Researcher: The target is an HPF/RaiA family ribosome-associated protein from Bacteria candidate phyla: MFSGGDFHEVARWLQNFAVSHAKRESPRIEAVVEADEAHPTTYGVRLRLGERWSPRIELDFKTVADNRGSLAWCNDLAAQVRNRARDLLGPSPPAAP

The starting nanobody, numbered sequentially along its chain, is: QLQLQESGPGLVKPSETLSLTCTVSGGPIFALGIYWSWIRQPPGKGLEWIGHISYDGNTKYNPSLKNRVTISVDTSKNQFSLKLSSVTAADTAVYYCARLFASSGDLLSRGQGTLVTVSS

Folding the sequences together gives this model.
């Protein structure tokens, strides 16, 4: 990774990564990567199935930029994404009306 | 929760430019996987997609309108906008801004709509 990539390039990689791993669990799952361009230090990855959202995966920009070429780091992140996806496919948690 | 609100003039003269702004609150406009979209409904007709913009400025426009449509995004104000040039009475409609999933096109959220009338 030459400079690890700029904030937008890394965000795009992260979106593709999250979509790819979430859709391996189900093609119905959507993924969104949120950020604050004014404070370009973190990303929030969220998955959605129907009307349910996963908890956010909070990621530091420099950490993603430095590690997206690492198989071990990517396997760990993929597991986090797939765990969020599997939770969405399971039963809804008990509602607190 | 994310909300969208349209703003802009309700009356536009023929041949002029229709200009609307969508203000996004409760969540960031800087979001990958989302198309920030403009849709309209002329009186007595179905919904017509005008176009969309992603957070990075990439746009796609309805081919029947694309010569007249400009959509822009201002992430610092958490807003995106529509300009439709050279309007005629056929452009009278309720205009909506909306958040759609990029991969499916499914509607995630929509504003309440604003009527724009093209009349002298």

Modeller: All structures and outcomes here are computed predictions, with no experimental testing behind them.

Researcher: The first variant is A31L/L108I. Binder A31 in CDR1 grazes target V32, V33 and E34, while L108 in CDR3 rests against target R48 and W53. What happens?

Modeller: Predicted binding is weaker, so the starting design remains the running best. The variant has no reliable placement on the target, and neither replacement can be blamed alone.

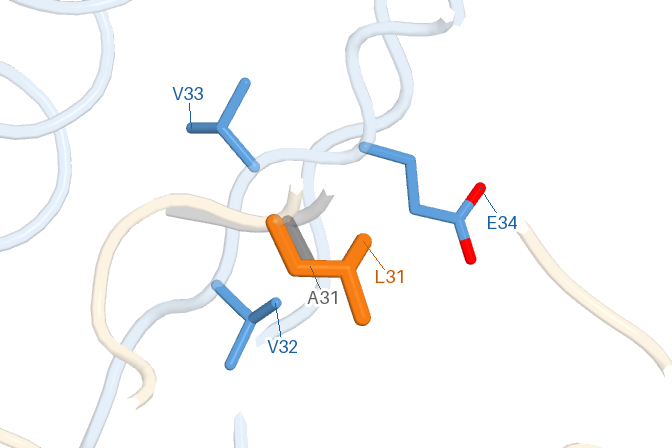
A31L beside target V32, V33 and E34, with the old side chain gray, the new one orange and target residues blue. The close-ups each come from a single predicted structure, whose polar contacts are dashed; the text follows the consensus of the predictions, so the two can differ.

Researcher: What about F101L? This CDR3 phenylalanine lies against target E30, V32, R48 and W53.

Modeller: It is predicted to weaken binding. The new contacts are uncertain, but leucine may cover this patch less well than a broad, flat ring.

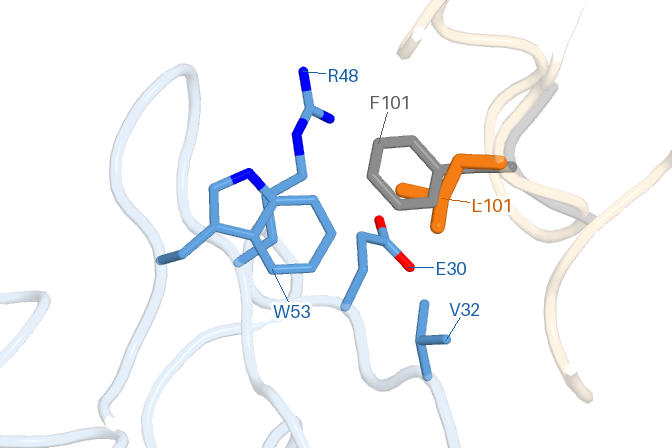
F101L beside target E30, V32, R48 and W53.

Researcher: And P28F, where the CDR1 proline touches target E34?

Modeller: This is predicted to strengthen binding and becomes the running best. F28 lies against target A35 and D36, probably burying more of that loop. Elsewhere, binder F30 gains contact with target A11, while binder F101 loses target W53.

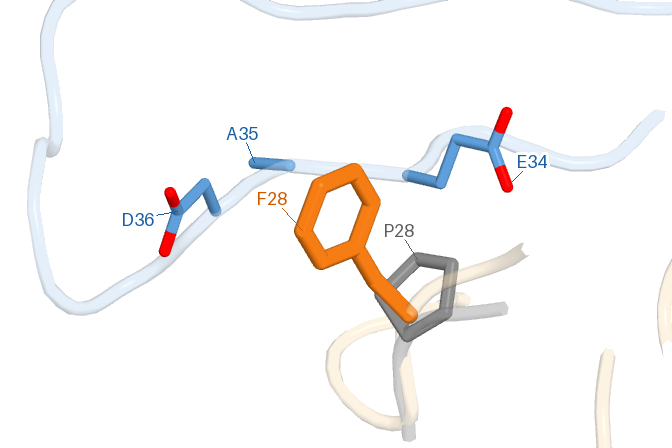
P28F beside target E34, A35 and D36.

Researcher: How does F28K/F101N fare? Binder F28 now contacts target A35 and D36, and F101 contacts target E30 and R48.

Modeller: It is expected to be a much weaker binder, with no dependable bound arrangement. Trading two rings for polar side chains probably sacrifices packing, though their effects cannot be separated.

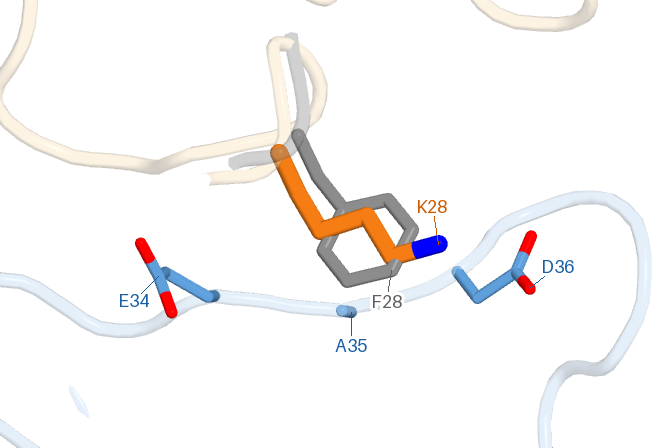
F28K beside target E34, A35 and D36.

Researcher: What does L32Q do? Binder L32 nestles against target helix residues A11, R12 and Q15, and shares a backbone hydrogen bond with target V33.

Modeller: Predicted binding is far weaker, and the geometry becomes uncertain. This spot likely needs a hydrophobic side chain, since burying glutamine's amide is costly without hydrogen-bond partners.

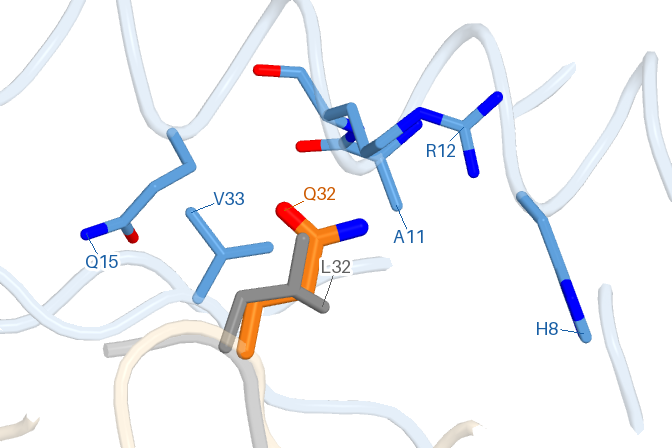
L32Q laid onto the earlier pose, beside target H8, A11, R12, Q15 and V33.

Researcher: Next is A31L/F101R, changing the alanine that skims target V32, V33 and E34 and the ring against target E30 and R48.

Modeller: The pair is computed to be strongly unfavorable, and no trustworthy complex emerges. Leucine may crowd the target strand, and arginine may be repelled by target R48 despite the nearby E30.

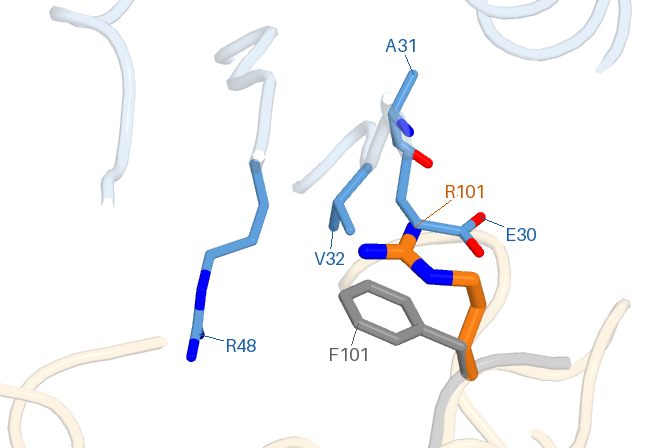
F101R laid onto the earlier pose, beside target E30, A31, V32 and R48.

Researcher: And G33L/L108W? Binder G33 in CDR1 brushes target Q15 and A31, and L108 leans on target R48 and W53.

Modeller: Together they are predicted to weaken binding greatly. The contacts cannot be assigned, but both replacements add bulk where room may be limited.

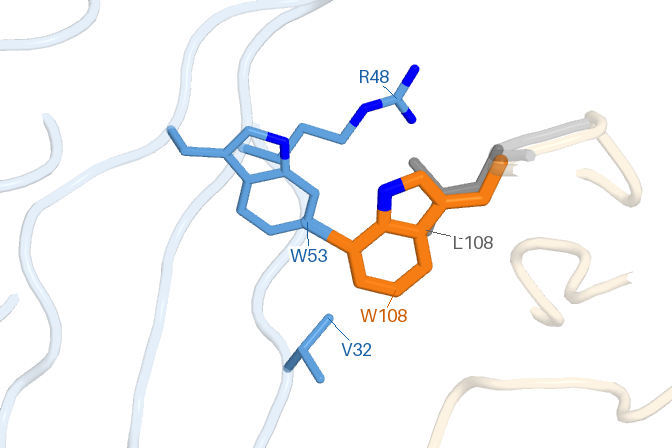
L108W beside target V32, R48 and W53.

Researcher: What about I34F/R99F? Binder I34 in CDR1 sits against target V32, and R99 in CDR3 just reaches target W53.

Modeller: This variant is expected to bind much more weakly and has no settled position. A ring may fit poorly against V32, or losing arginine may disturb CDR3.

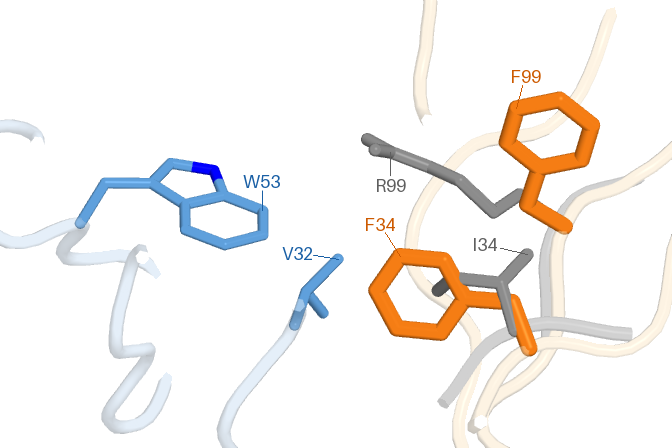
I34F/R99F laid onto the earlier pose, beside target V32 and W53.

Researcher: How does R99W do alone, at that same glancing contact with target W53?

Modeller: It is computed to be highly unfavorable, without a reliable complex. So slight a contact does not explain the loss; perhaps tryptophan distorts the binder's loop.

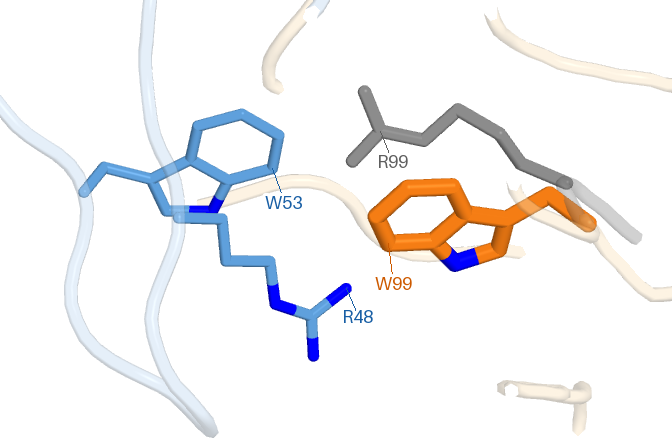
R99W beside target R48 and W53.

Researcher: Then comes D106E/L108I in CDR3. D106 has no consistent target contact in the running best, and L108 rests on target R48 and W53.

Modeller: Predicted binding is much stronger, and both replacements join the running best. E106 lies near the like-charged target E30, I108 only grazes R48 and W53, and binder F101 regains W53. The replaced residues' contacts do not explain the gain, though the loop may seat F101 better. L108I also appeared in a variant predicted to be weaker, so its own contribution is unknown.

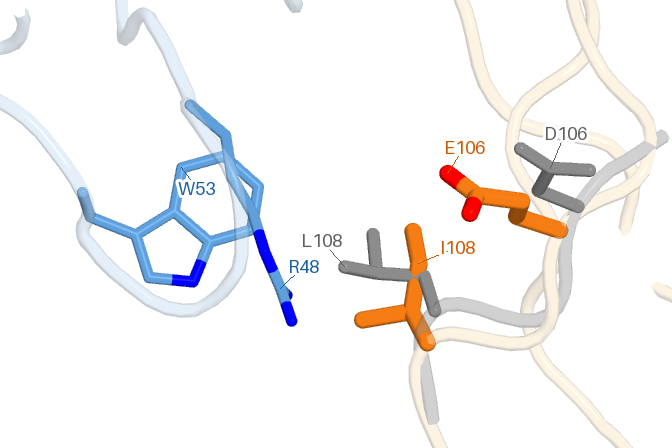
D106E/L108I with target R48 and W53.

Researcher: What follows from F28S/I108L? Binder F28 covers target A35 and D36, while I108 lightly touches target R48 and W53.

Modeller: It is expected to be a far weaker binder, with uncertain placement. Serine probably gives up the ring's packing, but restoring leucine could also contribute.

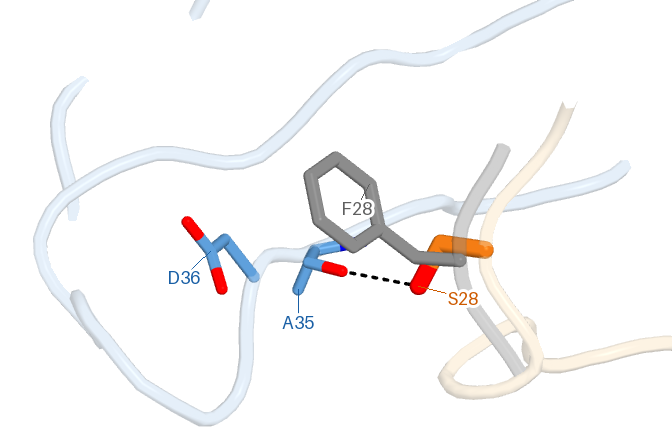
F28S beside target A35 and D36.

Researcher: And G33L/S103W? Binder G33 skims target Q15 and A31, and S103 in CDR3 hydrogen-bonds to target E30.

Modeller: These are predicted to weaken binding sharply, leaving no clear bound geometry. Tryptophan removes the hydroxyl that suits E30, and leucine may fit badly against the target strand; either could matter.

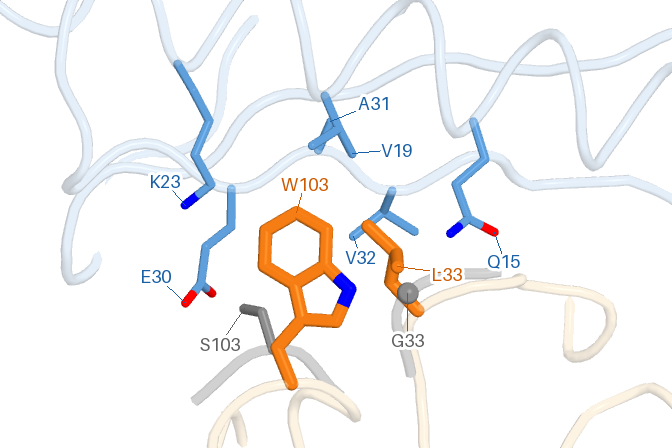
G33L/S103W beside target Q15, V19, K23, E30, A31 and V32.

Researcher: What about G33N, at that same glycine near target Q15 and A31?

Modeller: It is computed to be favorable and is carried into the running best. N33 hydrogen-bonds to target E30 and the backbone of target A31. There is apparently room for a side chain here when it can satisfy those polar groups, which leucine cannot.

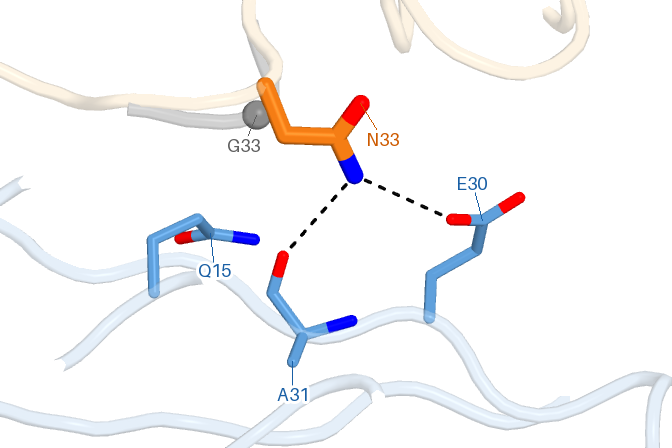
G33N beside target Q15, E30 and A31.

Researcher: How does Y55N fare? This CDR2 tyrosine makes marginal contact with target H8 and R12.

Modeller: Predicted binding is weaker. N55 has no lasting target contact, and binder F30 loses target F7, although binder A31 settles against target E34. The tyrosine may help position CDR1 along the helix.

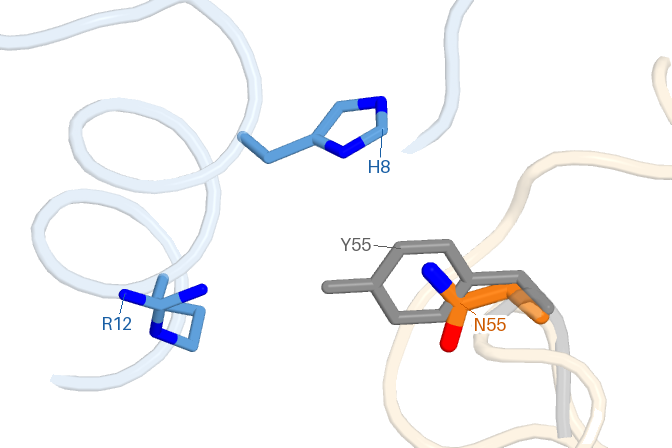
Y55N beside target H8 and R12.

Researcher: And Y35L/T59A, in CDR1 and CDR2? Neither original residue consistently touches the target.

Modeller: Predicted binding is essentially unchanged, and the running best stays as it is. Neither new residue engages the target, which probably explains the tolerance.

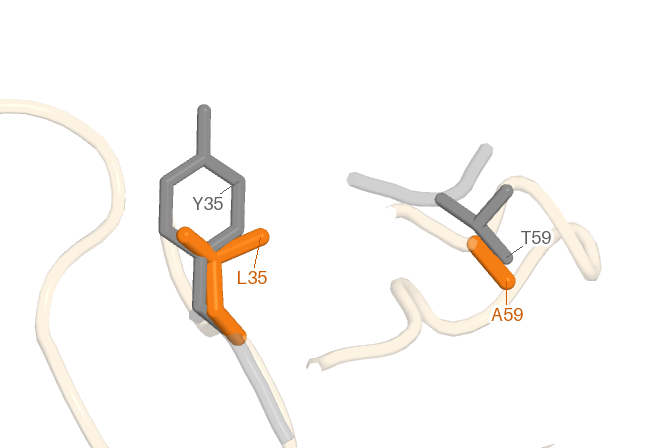
Y35L/T59A, with no target residue close enough to draw.

Researcher: What does A31R do, where the binder's alanine brushes target V32, V33 and E34?

Modeller: It is predicted to weaken binding substantially. R31 presses against V32 and E34 and forms a salt bridge with E34, so the contacts do not explain the result. Fitting a long side chain here may cost more than it returns, which would also agree with both variants containing A31L.

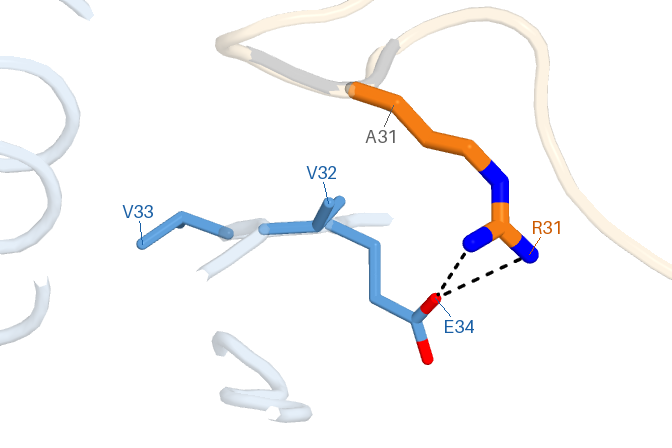
A31R beside target V32, V33 and E34.

Researcher: What about F30L? Binder F30 in CDR1 spans target F7, H8, A11, A35 and E37, with a backbone hydrogen bond to A35.

Modeller: It is expected to be a weaker binder. L30 keeps the hydrogen bond and the contacts with A35 and E37, but loses F7, H8 and A11. Leucine seems too small to bridge the target's loop and helix.

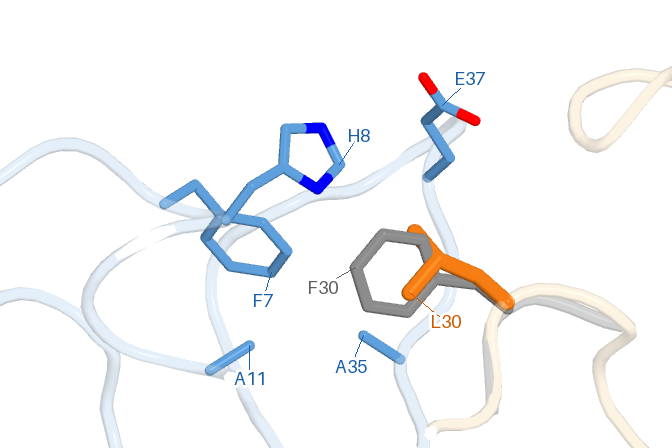
F30L beside target F7, H8, A11, A35 and E37.

Researcher: And R99K/S104D in CDR3? R99 grazes target W53, and S104 lightly contacts target E30.

Modeller: The combination is computed to be very unfavorable. K99 makes no steady contact, and D104 puts a negative charge near E30. Repulsion is plausible, but binder E106 was accommodated near E30, and losing R99 may matter too.

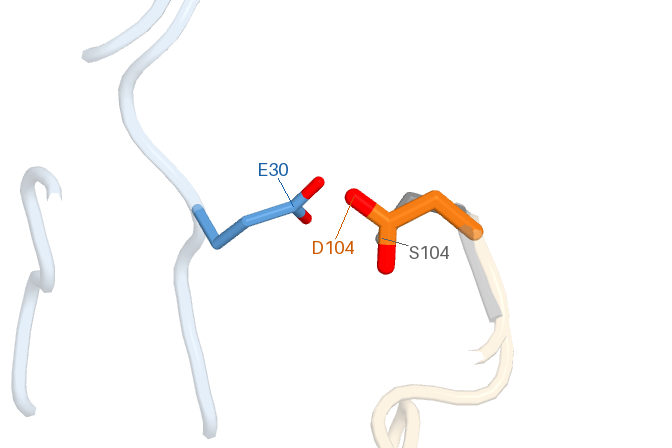
S104D beside target E30.

Researcher: Which design is best overall?

Modeller: The one carrying P28F/G33N/D106E/L108I, which has a confidently modelled interface and much stronger predicted binding than the start: QLQLQESGPGLVKPSETLSLTCTVSGGFIFALNIYWSWIRQPPGKGLEWIGHISYDGNTKYNPSLKNRVTISVDTSKNQFSLKLSSVTAADTAVYYCARLFASSGELISRGQGTLVTVSS

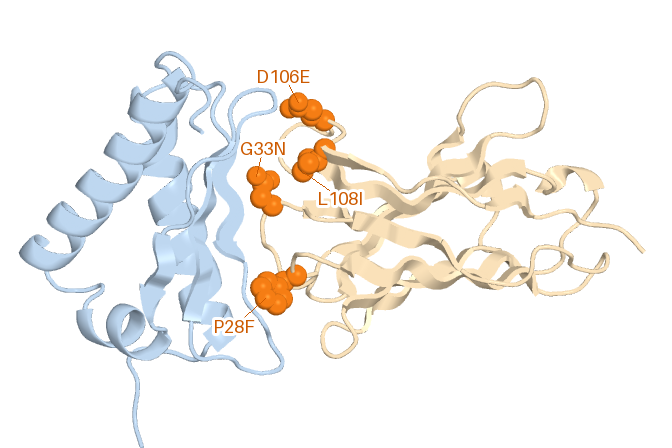
The final complex, with the target pale blue, the binder pale orange and side chains changed from the start as orange spheres.

Researcher: What does this target want from a binder?

Modeller: The predictions favor a largely hydrophobic CDR1, with aromatic F28 on the target loop, aromatic F30 bridging loop and helix, aliphatic L32 against the helix and I34 on target V32. The backbones of binder F30 and L32 hydrogen-bond to target A35 and V33. In CDR3, they favor the F101 ring across target E30, V32, R48 and W53, along with E106 and I108 as a pair.

Neutral polar side chains complete the modelled interface: binder N33 and S103 hydrogen-bond to target E30, and framework T75 to target E37.

The predictions also favor keeping binder A31 small and retaining Y55 and R99, despite their light contacts. They argue against smaller side chains at binder positions 30 and 101 and a polar one at 32. Less certainly, since the evidence comes from paired replacements, they disfavor losing the ring at 28, adding bulk at 103 or 108, and placing a negative charge at 104.